Q: The target is a ModE family transcriptional regulator from Faecalibacterium, and the stretch used here may be only one domain of it: MKIQEKSKGSVSVLMTQERPGSTARGPQHVMMKLQIYNTSPHFGKGIVSIMMLVRQGSSLRAACAQMGLSYSKAWRLLKSAEADLGIPLLDTQKGGTKRAGSTLTPQGEELLDRYLAFEKEAREAVFAAFEKHFKADDAFQK
The starting binder is a nanobody of 113 residues, numbered sequentially along the chain: QVQLVESGGGLVQPGRSLRLSCAASGYSLYDLLTAWYRQAPGKQRELVASILWTGSTNYADSVKGRFTISRDNGKNTVYLQMNSLKPEDTAVYYCNVDDRGYWGQGTQVTVSS
Where on the target does this binder sit?

A: It sits mostly on helices. The site mixes greasy residues (Met52, Leu53, Met67, Leu116) with basic ones (Lys45, Arg55, Lys120, Arg123) and acidic ones (Asp113, Glu119, Glu124), and the loops add Met31 and Gly68. In the starting pose, the binder's CDR1 lies near target Met31, Lys45 and Arg123, its CDR2 near Gln66 and Met67, and its CDR3 between Arg55 and Lys120. All of this is computed: the poses and the verdicts on binding come from a model's scoring of the interface, and nothing here is measured in a laboratory.

Q: Take the starting design as the baseline. Does making D31Y in CDR1 together with D98N in CDR3 improve or worsen binding to the target?

A: Neither; the pair is predicted to be neutral, so the baseline stays. Asp31 pairs its charge with target Arg123, and its backbone hydrogen-bonds to Lys45. Tyr31 keeps the backbone bond and rests on Met31 instead. Asp98 lies against Leu116 with its negative charge uncomfortably near Glu119; Asn98 removes that clash but makes only loose contacts. A lost salt bridge and a relieved repulsion may roughly cancel, though the whole pose also shifts.

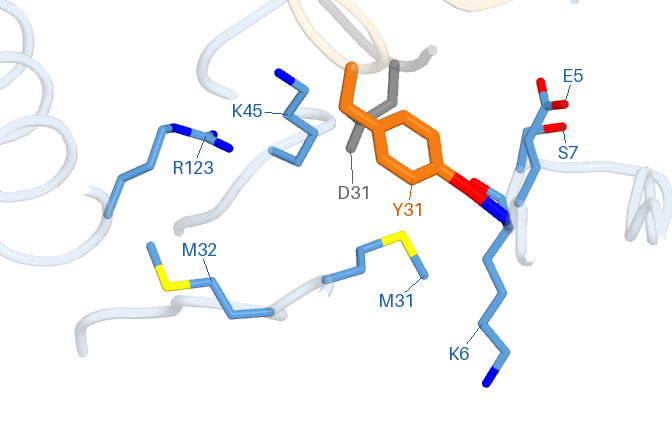
Close-up of D31Y, with the old side chain in gray, the new one in orange and target residues, including Met31, Lys45 and Arg123, in blue. In every panel, a dashed line is a polar contact in that particular model; the discussion ignores those that don't recur across predictions.

Q: What is your best estimate for T54N in CDR2 plus D98Q in CDR3: is binding strengthened, weakened or preserved?

A: Strengthened, by this estimate, and by a large margin. Both substitutions are carried forward into a new baseline. Thr54 only grazes target Gln66, whereas the Asn54 side chain hydrogen-bonds to that residue's backbone. At 98, a negative charge near Glu119 gives way to a neutral Gln that hydrogen-bonds to Glu119 and lies against Met52. Swapping repulsion for a hydrogen bond is a likely part of the gain, but the two changes come together and their shares can't be separated.

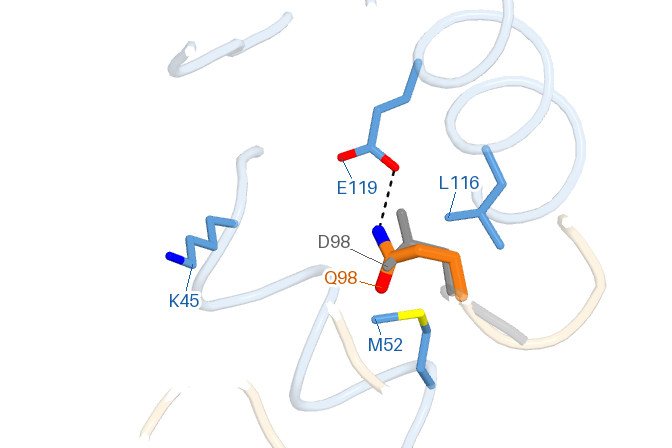
Close-up of D98Q beside target residues Lys45, Met52, Leu116 and Glu119.

Q: Good or bad for binding: N58G, at the end of CDR2?

A: Bad, according to the model, and the baseline keeps Asn58. That residue has only light contact with target Ser58 and Gln66, and Gly58 keeps just a trace of the latter. The larger changes are nearby: the pose shifts, Leu47 comes off Gln56, and Asn54 loses its hydrogen bond to the Gln66 backbone. Glycine has no side chain and is more flexible, so it may hold this end of the loop less well.

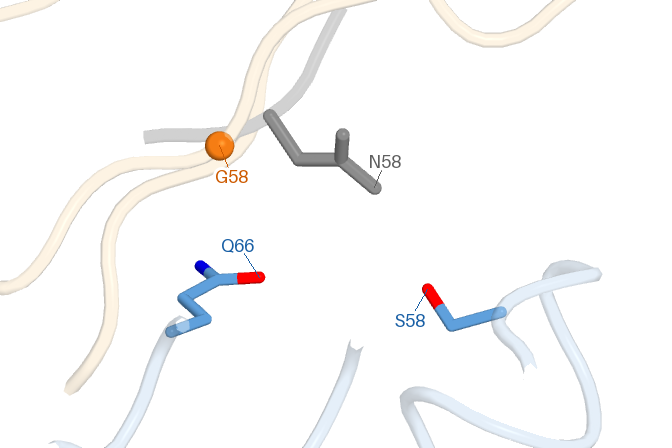
Close-up of N58G near target residues Ser58 and Gln66.

Q: Is S28P, in CDR1, an upgrade over the baseline for binding?

A: No, it's a sideways move in the prediction, and Ser28 stays. Ser28 has no lasting contact with the target, and Pro28 gains only a faint one with Val30. With so little touching before or after, a flat result is unsurprising.

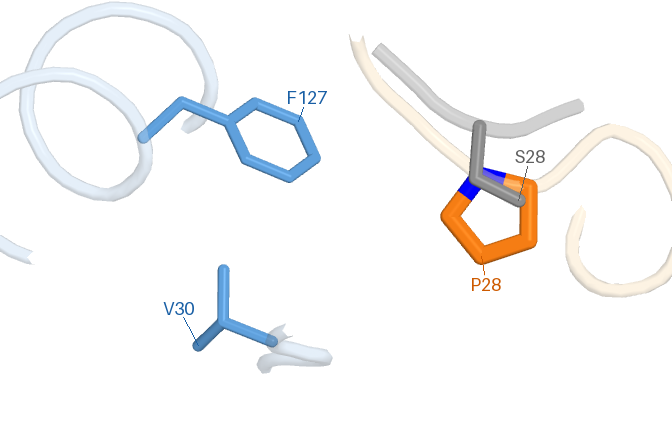
Close-up of S28P near target residues Val30 and Phe127.

Q: Would a design with G101T, in CDR3, bind the target less well than the baseline?

A: No, it is predicted to bind better, and Thr101 joins the baseline. Gly101 offers only its backbone, which hydrogen-bonds to target Lys120. Thr101 gives up that bond but lays a side chain against the same lysine, and neighbouring Tyr102 gains a hydrogen bond to Arg123. The substitution is made alone, so the gain belongs to it; the added side-chain contact is the probable reason.

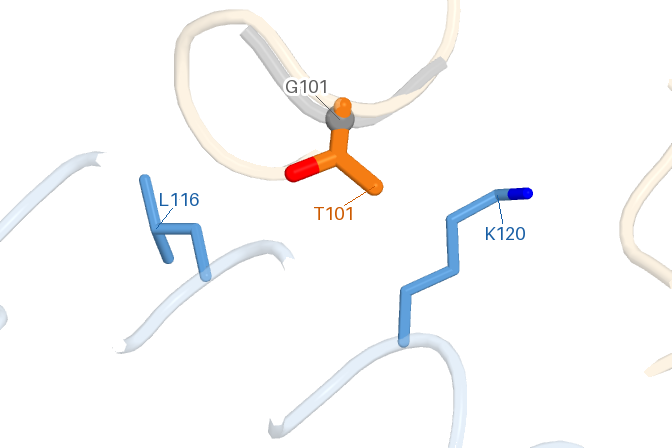
Close-up of G101T near target residues Leu116 and Lys120.

Q: Now that Thr101 is in place, does N58G improve or worsen binding to the target?

A: Worsens it, the model predicts, so Asn58 remains. In this baseline Asn58 hydrogen-bonds to target Ser58, and Gly58, with no side chain, cannot. The pose shifts again: Tyr27 leaves Phe127 and Leu33 leaves Leu53, while Leu52 picks up contact with Leu53 and Gln66. Losing a polar side chain here is the simplest explanation, and it agrees with the earlier result at this position.

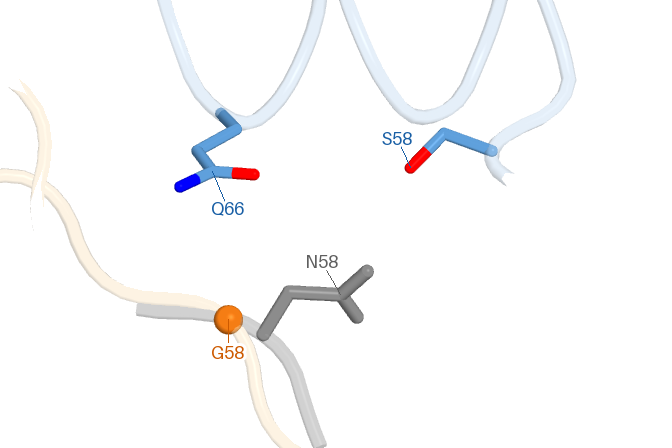
Close-up of N58G, in the design carrying Thr101, near target residues Ser58 and Gln66.

Q: What is your best estimate for L33F in CDR1 with D99Y and T101N in CDR3: is binding strengthened, weakened or preserved?

A: Weakened, by this estimate, and severely; none of the three is kept. In the baseline, Leu33 nestles against target Met52 and Leu53, Asp99 forms a salt bridge with Arg55, and Thr101 rests on Lys120. The model finds no placement for the variant that it trusts, so there are no new contacts to compare. Giving up the negative charge opposite Arg55 is a plausible cost, but the trio can't be untangled.

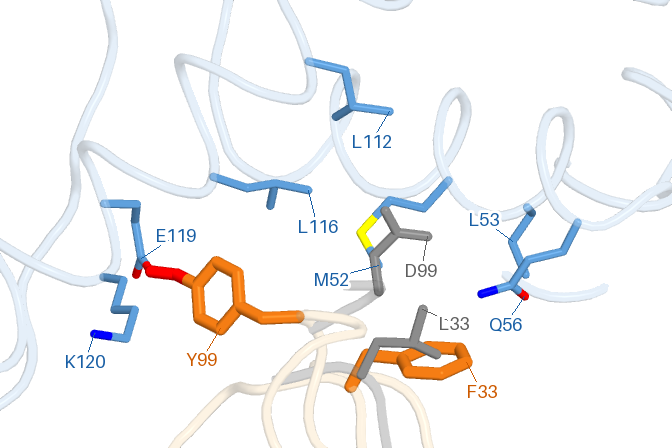
Close-up of D99Y and L33F, with target residues including Met52, Leu53, Leu116 and Lys120.

Q: Good or bad for binding: L52M and S56N, both in CDR2?

A: Neither good nor bad, as modelled, and the baseline is unchanged. Leu52 sits on target Met67; Met52 reaches Leu53 and Gln66 instead. Asn56 reproduces everything Ser56 does at Gln66, including hydrogen bonds from both backbone and side chain. Trp53 loses its hydrogen bond to Ser49, while Asp31 gains a backbone bond to Lys45. Both replacements resemble the originals in character, which fits an even result.

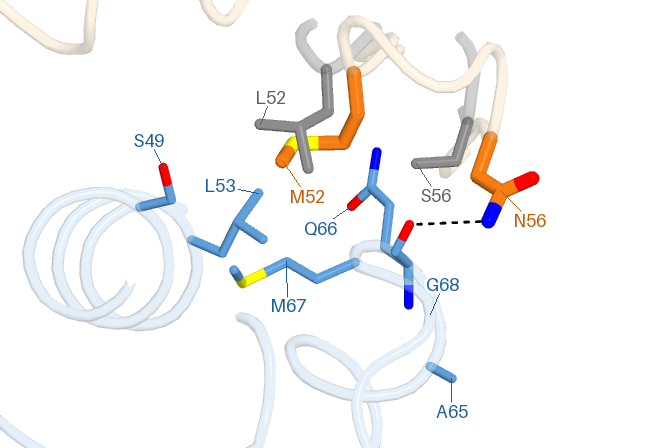
Close-up of L52M and S56N near target residues Ser49, Leu53, Gln66 and Met67.

Q: Is the combination of S50E and W53L in CDR2 with R100P in CDR3 an upgrade over the baseline for binding?

A: No, it's a steep downgrade by prediction, and all three are dropped. In the baseline, Ser50 hydrogen-bonds to target Gln56, Trp53 covers Lys45 and bonds to Ser49, and Arg100 forms a salt bridge with Asp113. Again the model has no trustworthy placement for the variant. Leucine cannot make tryptophan's side-chain hydrogen bond and proline cannot replace arginine's charge, so either loss could matter, but the blame can't be divided.

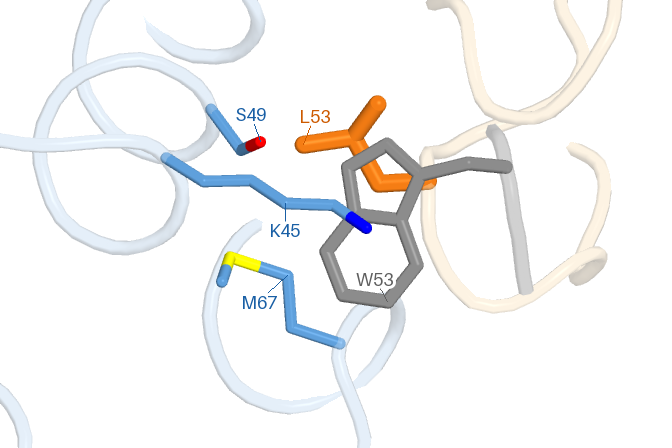
Close-up of W53L, laid onto the earlier design's pose, near target residues Lys45, Ser49 and Met67.

Q: Would a design with Y30S, in CDR1, bind the target less well than the baseline?

A: No, about as well, the model expects, so Tyr30 stays for now. Tyr30 lies against target Met31, and Ser30 has no lasting contact at all. Losing a large aromatic ring at no predicted cost suggests that this contact contributes little.

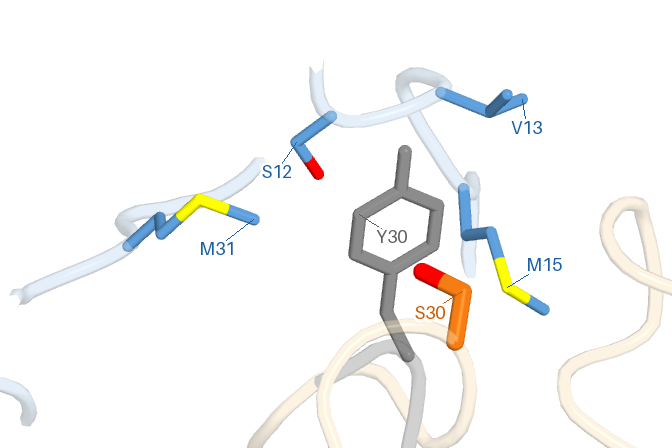
Close-up of Y30S near target residues Ser12, Val13, Met15 and Met31.

Q: Does Y102Q, in CDR3, improve or worsen binding to the target?

A: Worsens it, in the model's view, and Tyr102 is retained. Tyr102 stacks its bulk on target Lys120 and hydrogen-bonds to Arg123. Gln102 drops the bond and only brushes the lysine. The pose shifts, Asp99 comes away from Leu116, and new contacts such as Arg100 on Lys120 don't make up the difference. Glutamine is polar but lacks the aromatic ring, which is probably what Lys120 misses.

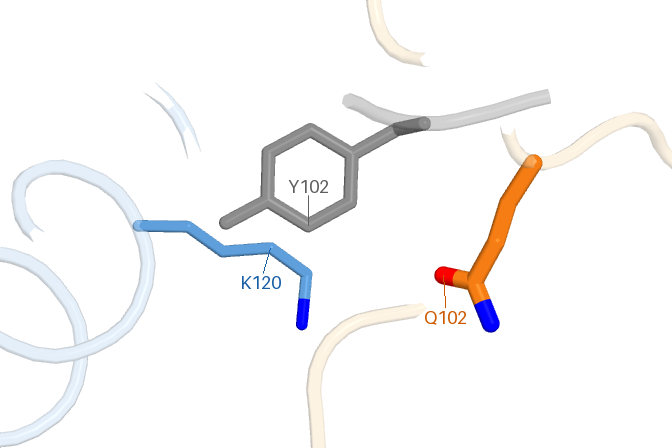
Close-up of Y102Q near target residue Lys120, with the old binder laid onto the new pose.

Q: What is your best estimate for R100T, in CDR3: is binding strengthened, weakened or preserved?

A: Weakened, by this estimate, so Arg100 stays. It has a mixed position: its positive charge pairs with target Asp113 but also sits close to the like charge of Arg55. Thr100 ends the repulsion and the salt bridge together, leaving a slight touch on Arg55. The result suggests that the attraction to Asp113 outweighs the repulsion.

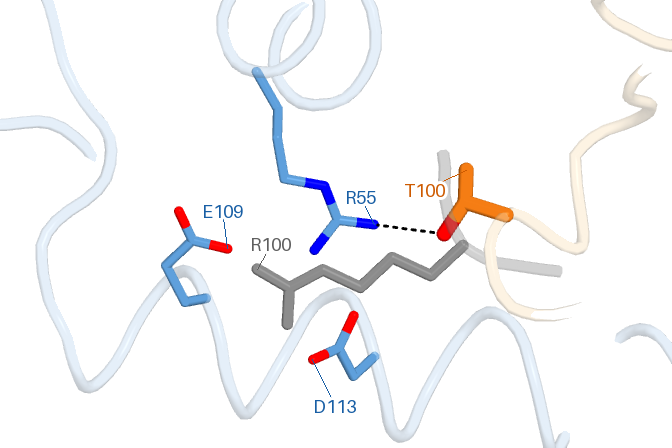
Close-up of R100T near target residues Arg55, Glu109 and Asp113.

Q: Good or bad for binding: L32Y in CDR1, N54T in CDR2 and Q98N in CDR3, all at once?

A: Bad, and by a wide predicted margin; the baseline holds. Some local contacts survive: Tyr32 still covers target Arg123 and adds a hydrogen bond, Thr54 keeps its bond to the Gln66 backbone, and Asn98 keeps its bond to Glu119. But the shorter Asn98 no longer reaches Met52, and in the shifted pose Arg100 loses its salt bridge with Asp113. That lost charge pairing may explain much of the drop, though no single substitution can be blamed.

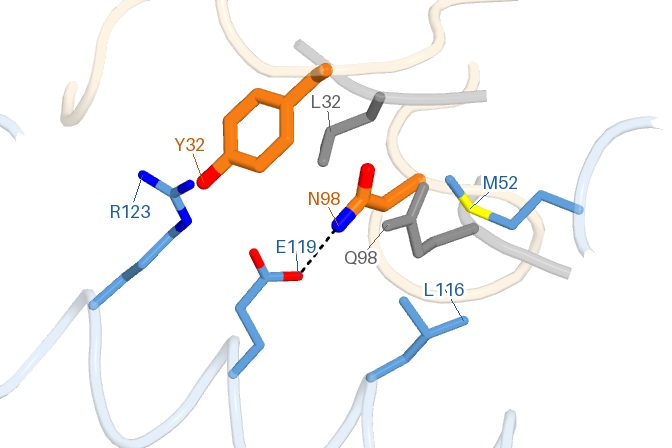
Close-up of Q98N and L32Y near target residues Met52, Leu116, Glu119 and Arg123.

Q: Is S28N, in CDR1, an upgrade over the baseline for binding?

A: No, it's a sideways move, as computed, and Ser28 remains. Ser28 lightly meets target His29, and Asn28 settles against it more fully. The extra contact appears to be worth little at this edge of the site.

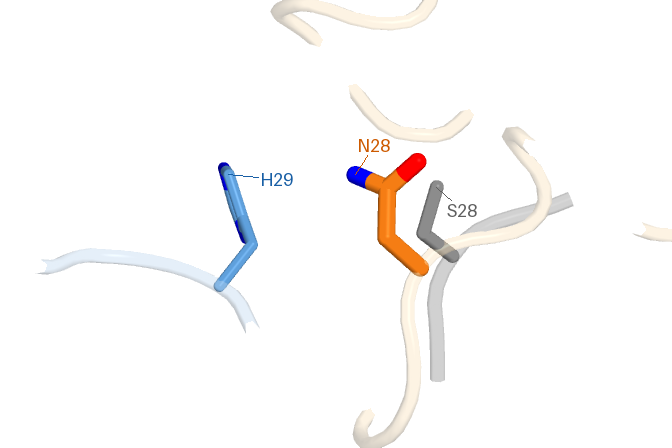
Close-up of S28N near target residue His29.

Q: Would a design combining S28P and Y30S in CDR1 with S56G in CDR2 bind the target less well than the baseline?

A: No, it is predicted to bind better, and all three become part of the baseline. Pro28 now lies against target Met31, Ser30 has little contact, and Tyr27 moves from Phe127 to Met31. Gly56 loses the serine side chain's hydrogen bond and packing at Gln66 but keeps the backbone bond. S28P and Y30S each look neutral alone in earlier baselines, and S56G is never tested alone, so the credit stays shared. The contacts don't clearly explain the gain.

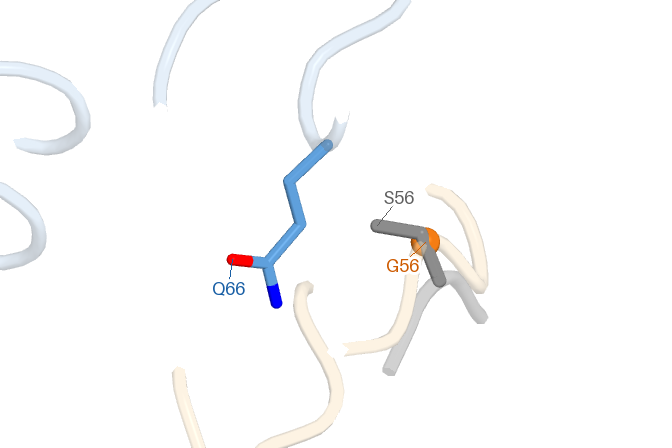
Close-up of S56G near target residue Gln66.

Q: Does L52F, in CDR2, improve or worsen binding to the target?

A: Worsens it, and by a lot, on the model's reckoning; Leu52 stays. This is a caution against judging by contact alone. Leu52 sits on target Met67, while Phe52 touches Ser49, Leu53, Gln66 and Met67. Yet Trp53 loses its hydrogen bond to Ser49, and Asn54 loses its bond to the Gln66 backbone. The larger ring probably crowds its neighbours out of their polar contacts.

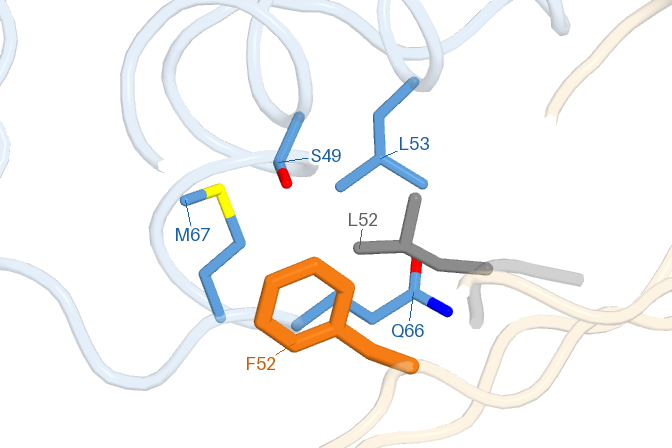
Close-up of L52F near target residues Ser49, Leu53, Gln66 and Met67.

Q: What is your best estimate for T57H, in CDR2: is binding strengthened, weakened or preserved?

A: Preserved, by this estimate, and the baseline keeps Thr57. Both Thr57 and His57 make only slight contact with target Gln66, so the side chain here seems to have little influence.

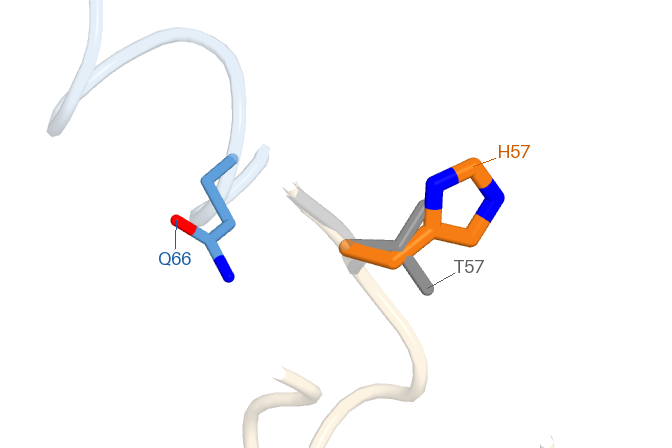
Close-up of T57H near target residue Gln66.

Q: Good or bad for binding: G56S in CDR2 with D99S and T101V in CDR3?

A: Bad, by prediction, and none of the three is adopted. Ser56 recovers its side-chain contacts with target Gln66, and Val101 still covers Lys120 while adding Leu116. Ser99, however, has only a hydrogen bond to Arg55 where Asp99 has a salt bridge. Losing that charge pairing is the likeliest cost, but the three changes are not separated.

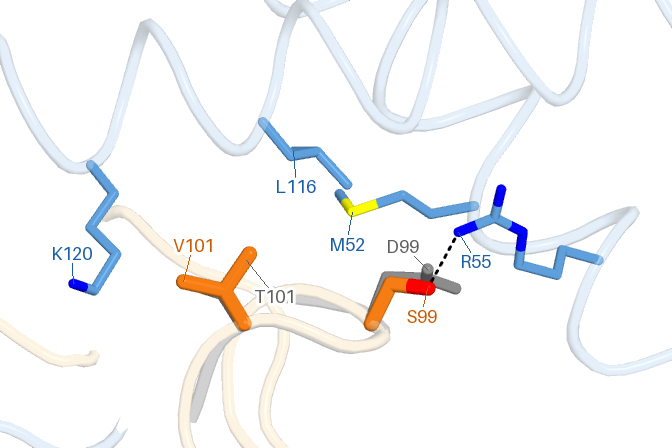
Close-up of D99S and T101V near target residues Met52, Arg55, Leu116 and Lys120.

Q: Which design finishes as the best, and how does it compare with the start?

A: The best is the baseline carrying S28P, Y30S, T54N, S56G, D98Q and G101T. It is predicted to bind far better than the starting design, and the model is confident of its interface. Its sequence is: QVQLVESGGGLVQPGRSLRLSCAASGYPLSDLLTAWYRQAPGKQRELVASILWNGGTNYADSVKGRFTISRDNGKNTVYLQMNSLKPEDTAVYYCNVQDRTYWGQGTQVTVSS

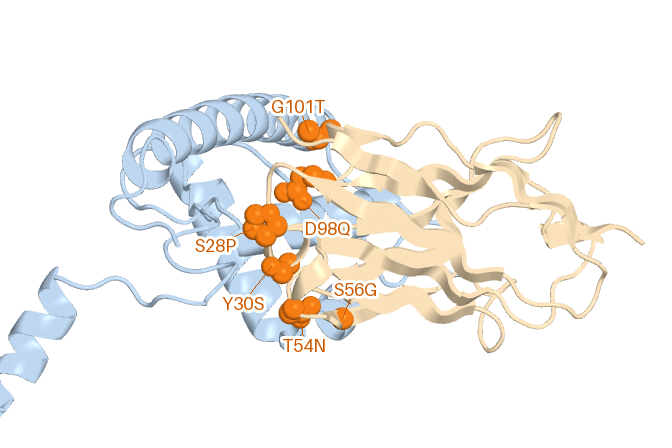
The whole final complex, with the target in pale blue, the binder in pale orange and the side chains that differ from the start as orange spheres.

Q: So what does this target want from a binder?

A: The predictions favor a CDR3 that matches charge with charge. Arg100 should stay basic to face target Asp113, since threonine alone costs binding. Asp99 should probably stay acidic to face Arg55; both designs that replace it lose, though always alongside other changes. Tyr102 should stay aromatic over Lys120 and Arg123, and Thr101 beats glycine beside it. At 98, a neutral Gln that can bond to Glu119 appears in the large early gain, shared with Asn54. An acid there faces a like charge, and Asn does not match Gln's result in either combination tried.

In CDR2, position 52 wants a mid-sized greasy side chain: leucine works, methionine appears tolerated, and phenylalanine is strongly disfavored. Asn58 should stay, because glycine loses both times. Asn54 is a sensible polar partner for the Gln66 backbone, and Trp53 is best left alone, though its one replacement is tested only in company. Gly56 belongs to a winning trio, but its own value is unknown.

CDR1 is more forgiving at its edge, where changes at 28 and 30 are neutral singly. Leu33, facing Met52 and Leu53, is safer kept, on weaker evidence. Above all, the predictions advise against breaking the salt bridges to Arg55 and Asp113, or adding bulk merely to touch more of the surface.